# Tracing a minibinder's interface with a RimI-like acetylase

The target is a ribosomal protein S18 acetylase RimI-like enzyme.

Target sequence: MRVRDGVSLRAATGEDLQGVVAVGHRTWPATYIPIAGKDYVAMGLAKWWTADATIPAIRAGRVTVAEIGDEIVGMTSVGPLDGHLVLWKLYVVPELQGSGVGGMLLRAAIARATADEYDELRLSYLDGNDGARGFYEHHGFEVFDRDEGGEIPDSIWMRLQLKGSTDG

Starting binder: SEEEEVEFLTRLIRRFLSGNLTIEDKEYIAERLIPRYGAVFKVALEFYLENGGKISDSKIEYIVRFWMKPR

Computed backbone of the complex, before any changes:
């Protein structure tokens, strides 16, 4: 029996706050220590994986959770930037990485961006995260920009065109 | 300016770690900085303690710039 047969997606509520934040703490160290070091992970957890960082996104309806039973096993967070929608977060707990849950979450974000009539969906990942690059390329994302990271790897920006512009 | 703010916060955090905060520093931190930059002090202190009571000014500056980025 496949693990993803028991996975469902839904919008996060305030009751999910601790579970959503926990996904970051369960995924960031193994993902980013090899790529950007422990200091980057400590800073990112302290800045981006707190109640204060998460509550506004949940209240705006911008956080999706993947759950099995009552356990949150993955999440996305999206938000607008300069008229474009950005997938700010997509994470799956270690036990379910490679099981298809990430693809379910990404396709849901794409479907939502399409339904909300955005022309494209944007995201970034740190250079050296080869699994992320391959995953997004498989879903049709293409690199369009790069921000220099300085002491950490560069951020690689990708986008997916969601519809053809007709008259702008 | 942003560069002036970075230098100011870097020096303030250095004074914090060295035990050299003035009363004016403490008032400014309490009144103006805690909501946005309180975690910066904690992160800098944690790096300092983990490294035997050492942290470079360039590392403090990196932490400050990290928090100043909008994303």
């Amino acid at each position: 029996m496949r693990v993803r047969d028991g996975v469902s997606l839904r919008a996060a509520t305030g009751e999910d706050l601790q579970g959503v934040v926990a996904v970051g703490h369960r995924t960031w160290p193994a993902t980013y220590i090899p790529i950007a070091g422990k200091d980057y992970v400590a800073m990112g957890l302290a800045k981006w994986w707190t109640a204060d960082a998460t509550i506004p996104a949940i209240r705006a309806g911008r956080v999706t959770v993947a759950e099995i039973g009552d356990e949150i096993v993955g999440m996305t967070s999206v938000g607008p930037l300069d008229g474009h929608l950005v997938l700010w977060k997509l994470y799956v707990v270690p036990e379910l990485q490679g099981s298809g849950v990430g693809g379910m979450l990404l396709r849901a974000a794409i479907a939502r961006a399409t339904a909300d009539e955005y022309d494209e969906l944007r995201l970034s990942y740190l250079d050296g995260n080869d699994g992320a690059r391959g995953f997004y390329e498989h879903h049709g994302f293409e690199v369009f920009d790069r921000d220099e990271g300085g002491e950490i790897p560069d951020s690689i920006w990708m986008r997916l065109q969601l519809k053809g512009s007709t008259d702008g | 300016s942003e560069e002036e703010e970075v230098e100011f916060l870097t020096r303030l955090i250095r004074r914090f770690l060295s035990g050299n905060l003035t009363i004016e520093d403490k008032e400014y931190i309490a009144e103006r900085l805690i909501p946005r930059y309180g975690a910066v002090f904690k992160v800098a202190l944690e790096f300092y303690l983990e490294n035997g009571g050492k942290i470079s000014d360039s590392k403090i500056e990196y932490i400050v710039r990290f928090w100043m980025k909008p994303r």

All structures here are models, and the binding effects estimated from them have not been tested experimentally.

## Helix 4, the tail and their neighbors

The first variant is p.Trp67Asp/p.Lys69Tyr. Binder Trp67, in helix 4, rests against target Met43, Ala46 and Lys47, while Lys69, in the binder's tail, makes a backbone hydrogen bond to that same lysine. Predicted affinity falls sharply. No reliable complex emerges, perhaps because aspartate cannot cover a nonpolar patch, although either mutation could be responsible.

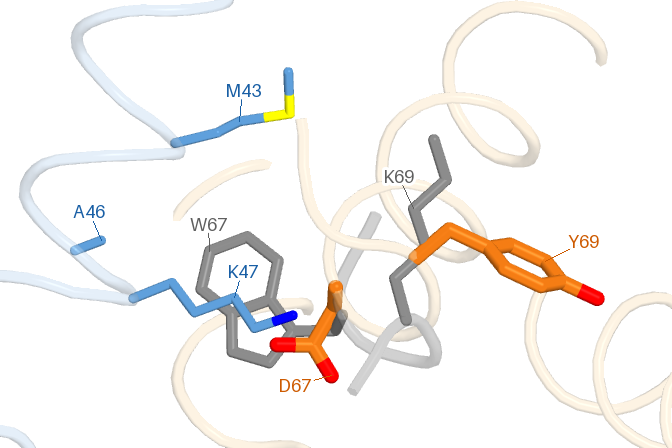
Close-up of p.Trp67Asp/p.Lys69Tyr overlaid on the parent pose, with old side chains gray, new ones orange, and target Met43, Ala46 and Lys47 blue. Each close-up shows one of several predicted models, with close polar atoms joined by dashes; a bond that most other predictions lack is treated as absent in the text.

In p.Ile63Leu/p.Phe66Tyr, two helix 4 residues change. Ile63 touches target Met43; Phe66 lies against target Tyr40, Met43, Gly44, Lys47 and Trp48, with a backbone hydrogen bond to Lys47. The pair is predicted to impair binding. The binder's placement becomes uncertain, possibly from the added hydroxyl or the shifted branching.

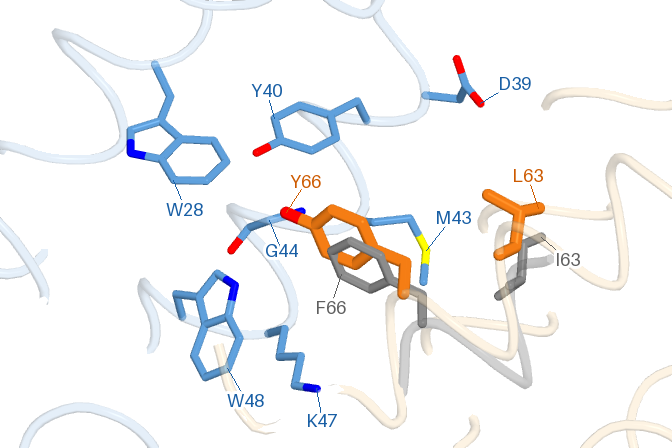
Mutations p.Ile63Leu/p.Phe66Tyr near target Tyr40, Met43, Lys47 and Trp48.

The binder's last residue, which leans on target Trp88, changes in p.Arg71Val. This variant is far inferior by the score and has no dependable pose. Short, branched valine may be unable to lie along the indole as arginine can.

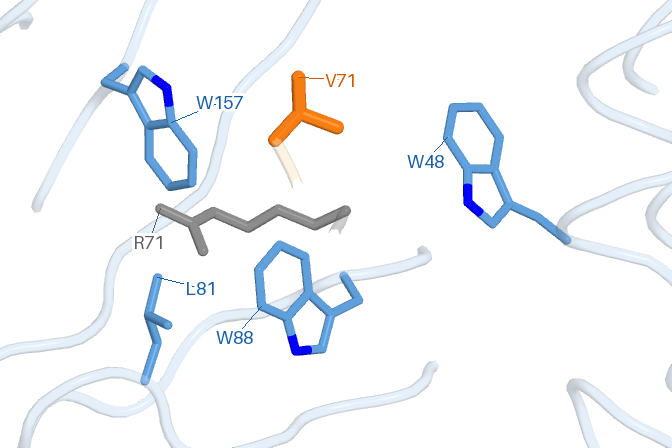
The p.Arg71Val variant on the parent pose, with target Leu81 and Trp88.

Next, p.Lys59Arg/p.Arg71Glu alters the Trp88 contact along with helix 4's salt bridge to target Asp39. Predicted affinity is essentially unchanged, and the starting design remains the parent sequence. Arg59 keeps the bridge, while Glu71 only grazes Trp88. Unless the mutations offset each other, position 71 needs neither positive charge nor close packing.

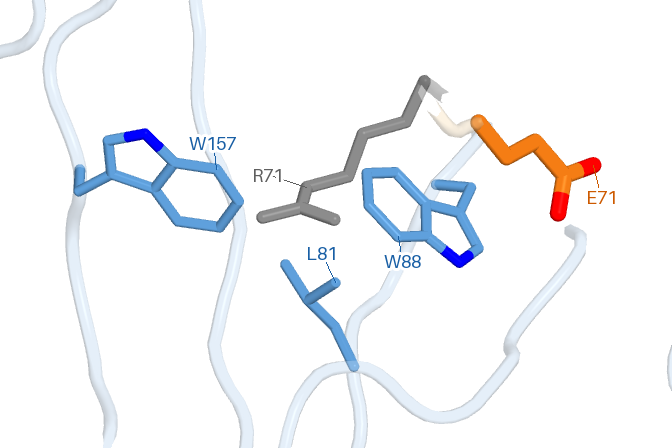
The p.Arg71Glu mutation beside target Leu81, Trp88 and Trp157.

On its own, p.Trp67Glu replaces the ring covering target Met43, Ala46 and Lys47. It is predicted to diminish binding greatly. No convincing complex forms, suggesting that any attraction to Lys47 cannot repay the loss of nonpolar packing.

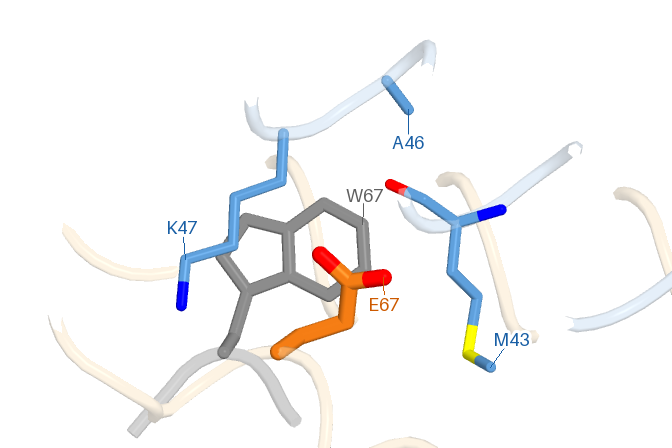
Target Met43, Ala46 and Lys47 with p.Trp67Glu superimposed on the parent pose.

With p.Phe47Ile/p.Tyr62Lys, the binder exchanges a helix 3 ring touching target Asp39 and Met43, and a helix 4 ring touching target Glu151. Predicted binding holds level, and neither mutation is kept. Ile47 reaches only Asp39, whereas Lys62 keeps the Glu151 contact and adds a salt bridge, so a loss and a gain may cancel.

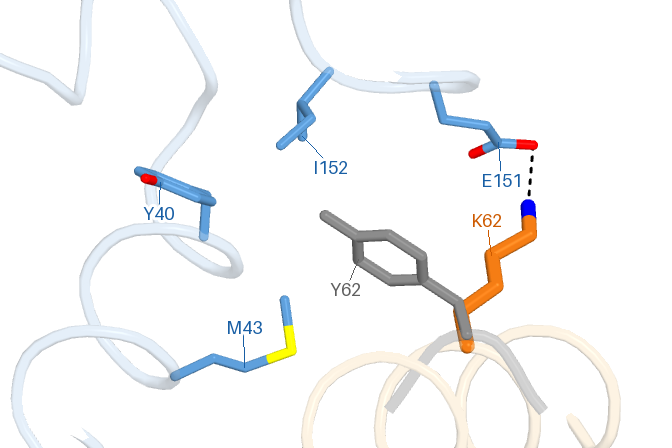
The p.Tyr62Lys mutation with target Tyr40, Met43, Glu151 and Ile152.

The mutation p.Ile63Val trims one carbon from a side chain facing target Met43. Predicted affinity rises, and this becomes the parent sequence. Valine still touches Met43, and its smaller size may let neighbors settle closer: binder Tyr62 now also meets Met43, and binder Phe47 reaches target Ala42.

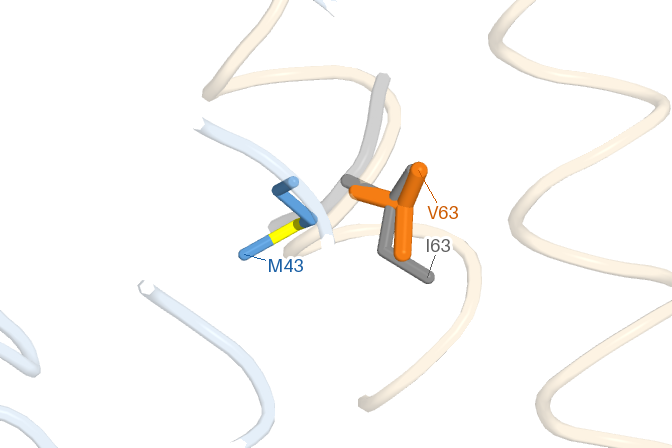
Target Met43 beside p.Ile63Val.

On this background, p.Tyr62Arg replaces the ring lying against target Met43 and Glu151. Predicted affinity drops steeply, leaving no trustworthy pose. Lysine was tolerated here in an earlier double mutant, so charge alone is an unlikely explanation; arginine's shape or the changed surroundings may matter.

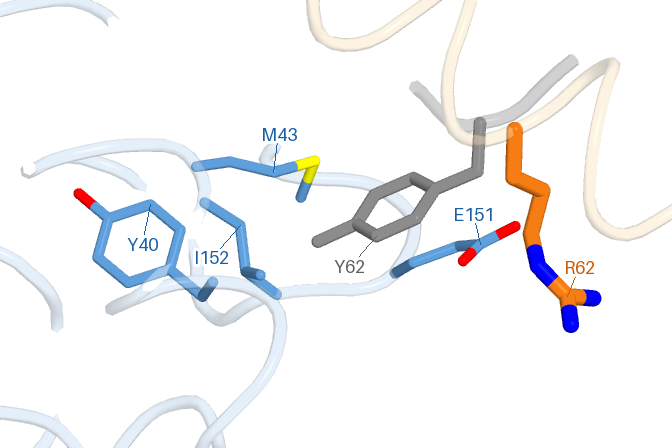
The p.Tyr62Arg variant on the parent pose, near target Met43 and Glu151.

In p.Phe66Leu, an aliphatic side chain takes the ring's place among target Tyr40, Met43, Gly44, Lys47 and Trp48. It is predicted to impair binding severely, and the binder no longer docks convincingly. Hydrophobicity alone seems insufficient: a broad, flat ring probably fills the space over Gly44 better.

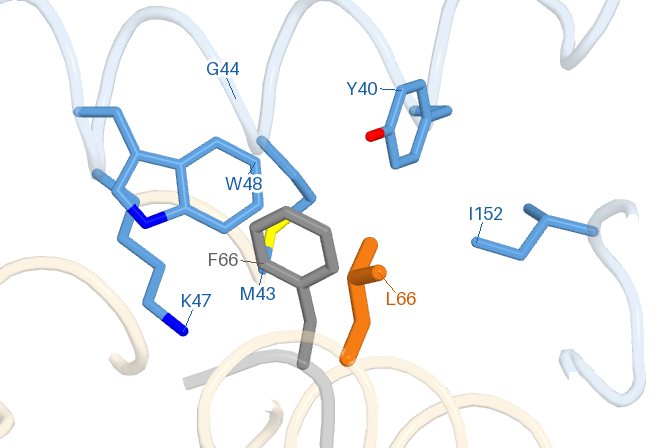
The p.Phe66Leu mutation amid target Tyr40, Met43, Gly44, Lys47 and Trp48.

The pair p.Phe47Arg/p.Tyr62Met changes two rings that share target Met43, the first also touching target Asp39 and Ala42, the second Glu151. By the score, the result is much inferior. Without a reliable complex the cause is unclear, though removing both rings may leave Met43 poorly covered.

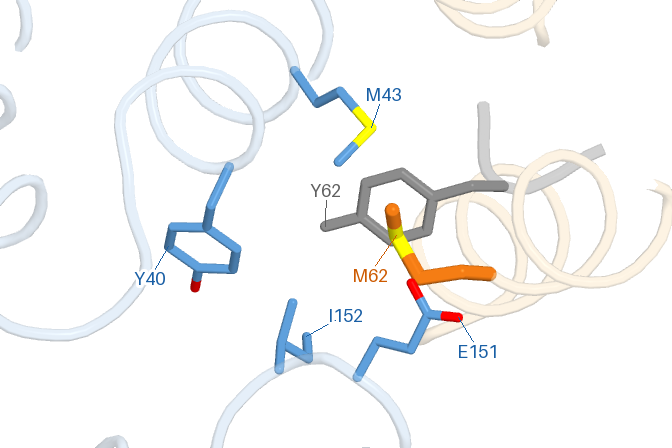
Target Tyr40, Met43, Glu151 and Ile152 around p.Tyr62Met.

## Helices 3 and 4 around target Ala46

The variant p.Gly38Ser/p.Trp67Phe alters a helix 3 glycine with no lasting target contact and the indole on target Met43, Ala46 and Lys47. It is predicted to boost binding greatly, and both mutations join the parent sequence. Phe67 touches the same residues, while Ser38 finds no steady partner. The smaller ring may fit better, or serine may stabilize the helix; their contributions cannot be separated.

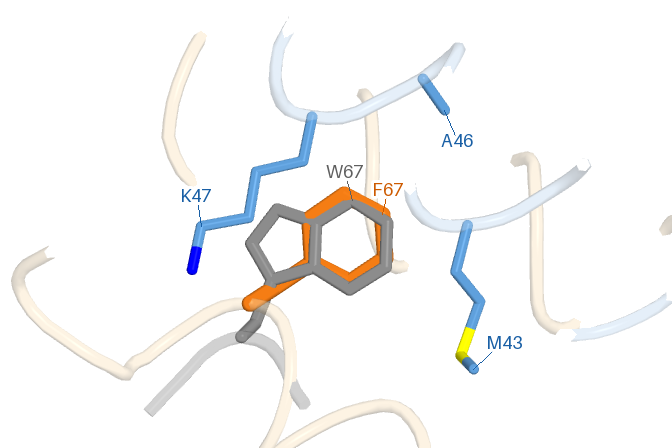
The p.Trp67Phe mutation against target Met43, Ala46 and Lys47.

Then p.Phe67Gln/p.Arg71Trp replaces that new ring and the terminal arginine, which here touches target Trp88 and makes a backbone hydrogen bond to target Trp48. Predicted affinity falls a long way, with no credible pose. Polar glutamine may suit position 67 as poorly as the acids did, though Trp71 could also contribute.

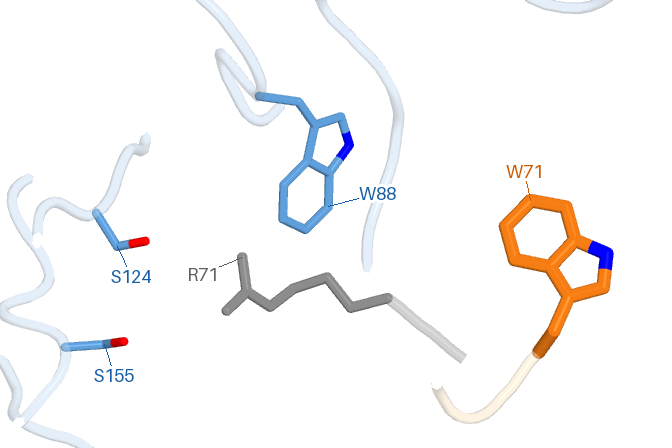
The p.Arg71Trp mutation overlaid on the parent pose, with target Trp88, Ser124 and Ser155.

In p.Ala39Gly/p.Val64Ile, the original helix 3 alanine just brushes target Ala46, and the helix 4 valine has no consistent target partner. The pair is predicted to improve binding and is carried forward. Gly39 still only brushes Ala46, Ile64 gains no regular contact, and binder Phe67 loses touch with target Met43. These contacts do not explain the gain.

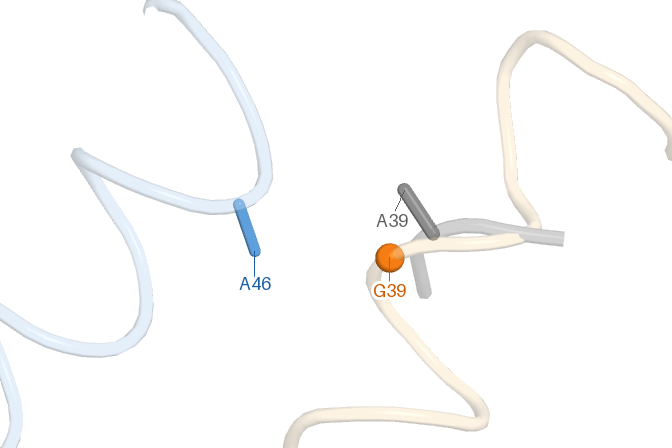
Target Ala46 next to p.Ala39Gly.

## The aromatic contacts and flanking loops

The variant p.Phe47Leu/p.Lys69Thr changes the ring on target Asp39, Ala42 and Met43, and the tail residue hydrogen-bonded to target Lys47. It is inferior to the parent sequence by the score. Thr69 preserves the backbone bond, but Leu47 retains only Asp39, and binder Pro35 leaves target Asp52. Reduced packing is a plausible cause, although neither mutation is tested alone.

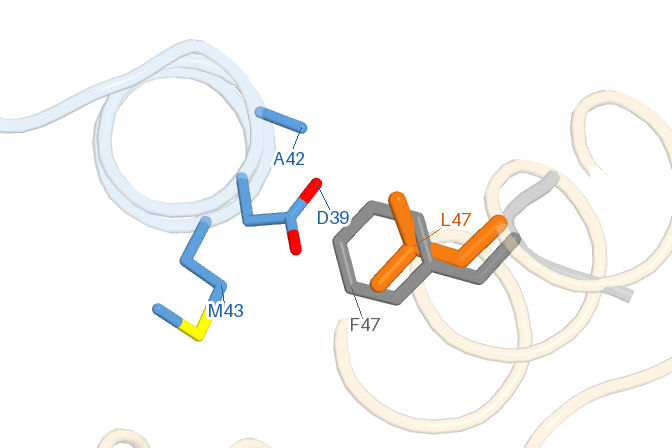
The p.Phe47Leu mutation facing target Asp39, Ala42 and Met43.

With p.Pro35Gly/p.Gly39Glu, the changes fall on the loop proline resting against target Asp52 and the glycine skimming target Ala46. Predicted affinity falls markedly. Gly35 has no stable contact and Glu39 hardly meets Ala46; target Met43 regains binder Phe67 but loses binder Val43. A looser loop or a bulkier residue 39 may shift helix 3.

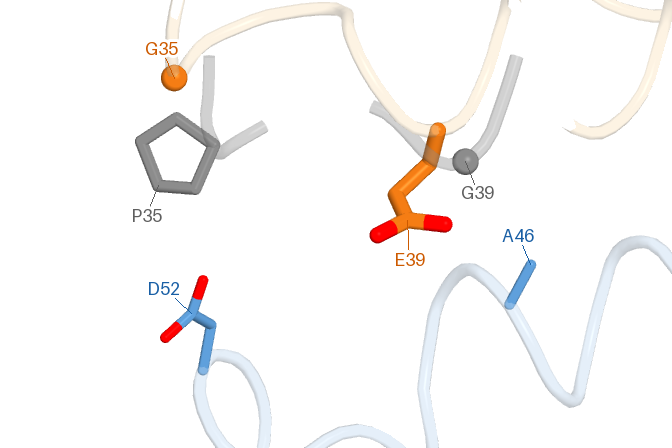
Mutations p.Pro35Gly/p.Gly39Glu with target Ala46 and Asp52.

Next, p.Phe66Gln/p.Arg71Trp replaces the ring seated over target Gly44 and its neighbors, plus the arginine now lying on target Leu81 and Trp88. Together they are predicted to diminish binding substantially. The pose is unresolved, consistent with a need for phenylalanine at 66, though a bulky terminal residue may also interfere.

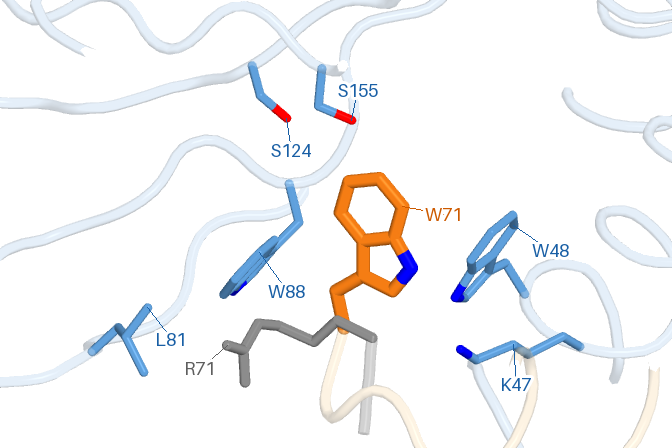
The p.Arg71Trp mutation among target Lys47, Trp48, Leu81 and Trp88.

In p.Phe67Met/p.Arg71Ser, methionine replaces the ring on target Ala46 and Lys47, and serine the arginine on target Leu81 and Trp88. This variant is greatly inferior by the score and yields no well-defined complex. Flexible methionine may be a poor substitute for a ring, or serine may be too short.

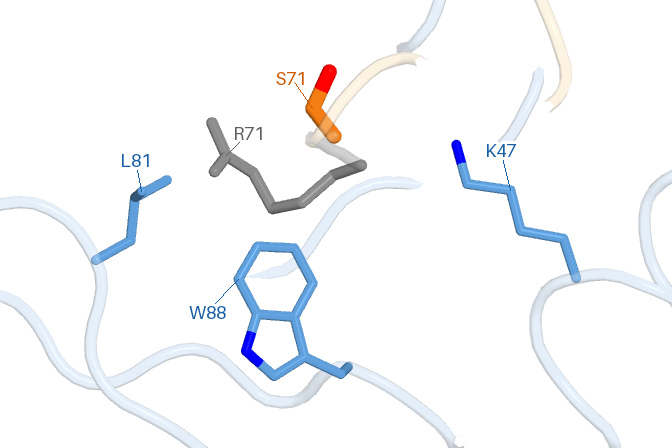
The p.Arg71Ser mutation on the parent pose, beside target Lys47, Leu81 and Trp88.

## The whole interface

The best design carries p.Gly38Ser/p.Ala39Gly/p.Ile63Val/p.Val64Ile/p.Trp67Phe. Its interface is modeled with confidence, and its predicted binding is far better than the starting design's.

Final binder: SEEEEVEFLTRLIRRFLSGNLTIEDKEYIAERLIPRYSGVFKVALEFYLENGGKISDSKIEYVIRFFMKPR

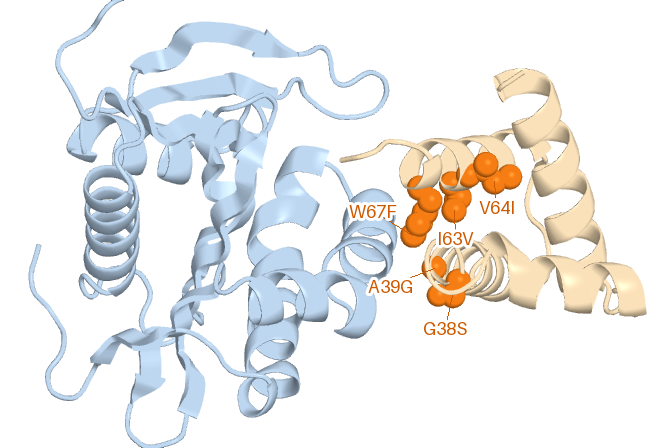
The final complex, with the target pale blue, the binder pale orange, and side chains that differ from the start as orange spheres.

The predictions favor a binder that surrounds target Met43 and the adjoining helical surface with closely fitting nonpolar side chains. On the binder, that means phenylalanine at 66, an aromatic ring at 67 and compact valine at 63, supported by Val43, Phe47 and Tyr62. Phe67 with Ser38, and Gly39 with Ile64, are supported only as pairs.

At the edges, the models favor lysine or arginine at binder position 59 for target Asp39, and retain a salt bridge from binder Glu50 to target Lys38, despite nearby Asp39. They also keep binder Pro35 on target Asp52, a backbone hydrogen bond from position 69 to target Lys47, and a long, flexible side chain at 71 near target Trp88.

They argue against charged or polar replacements for the rings at 66 and 67, leucine at 66, arginine at 62 and valine at 71. Even among nonpolar residues, this target appears to discriminate by shape.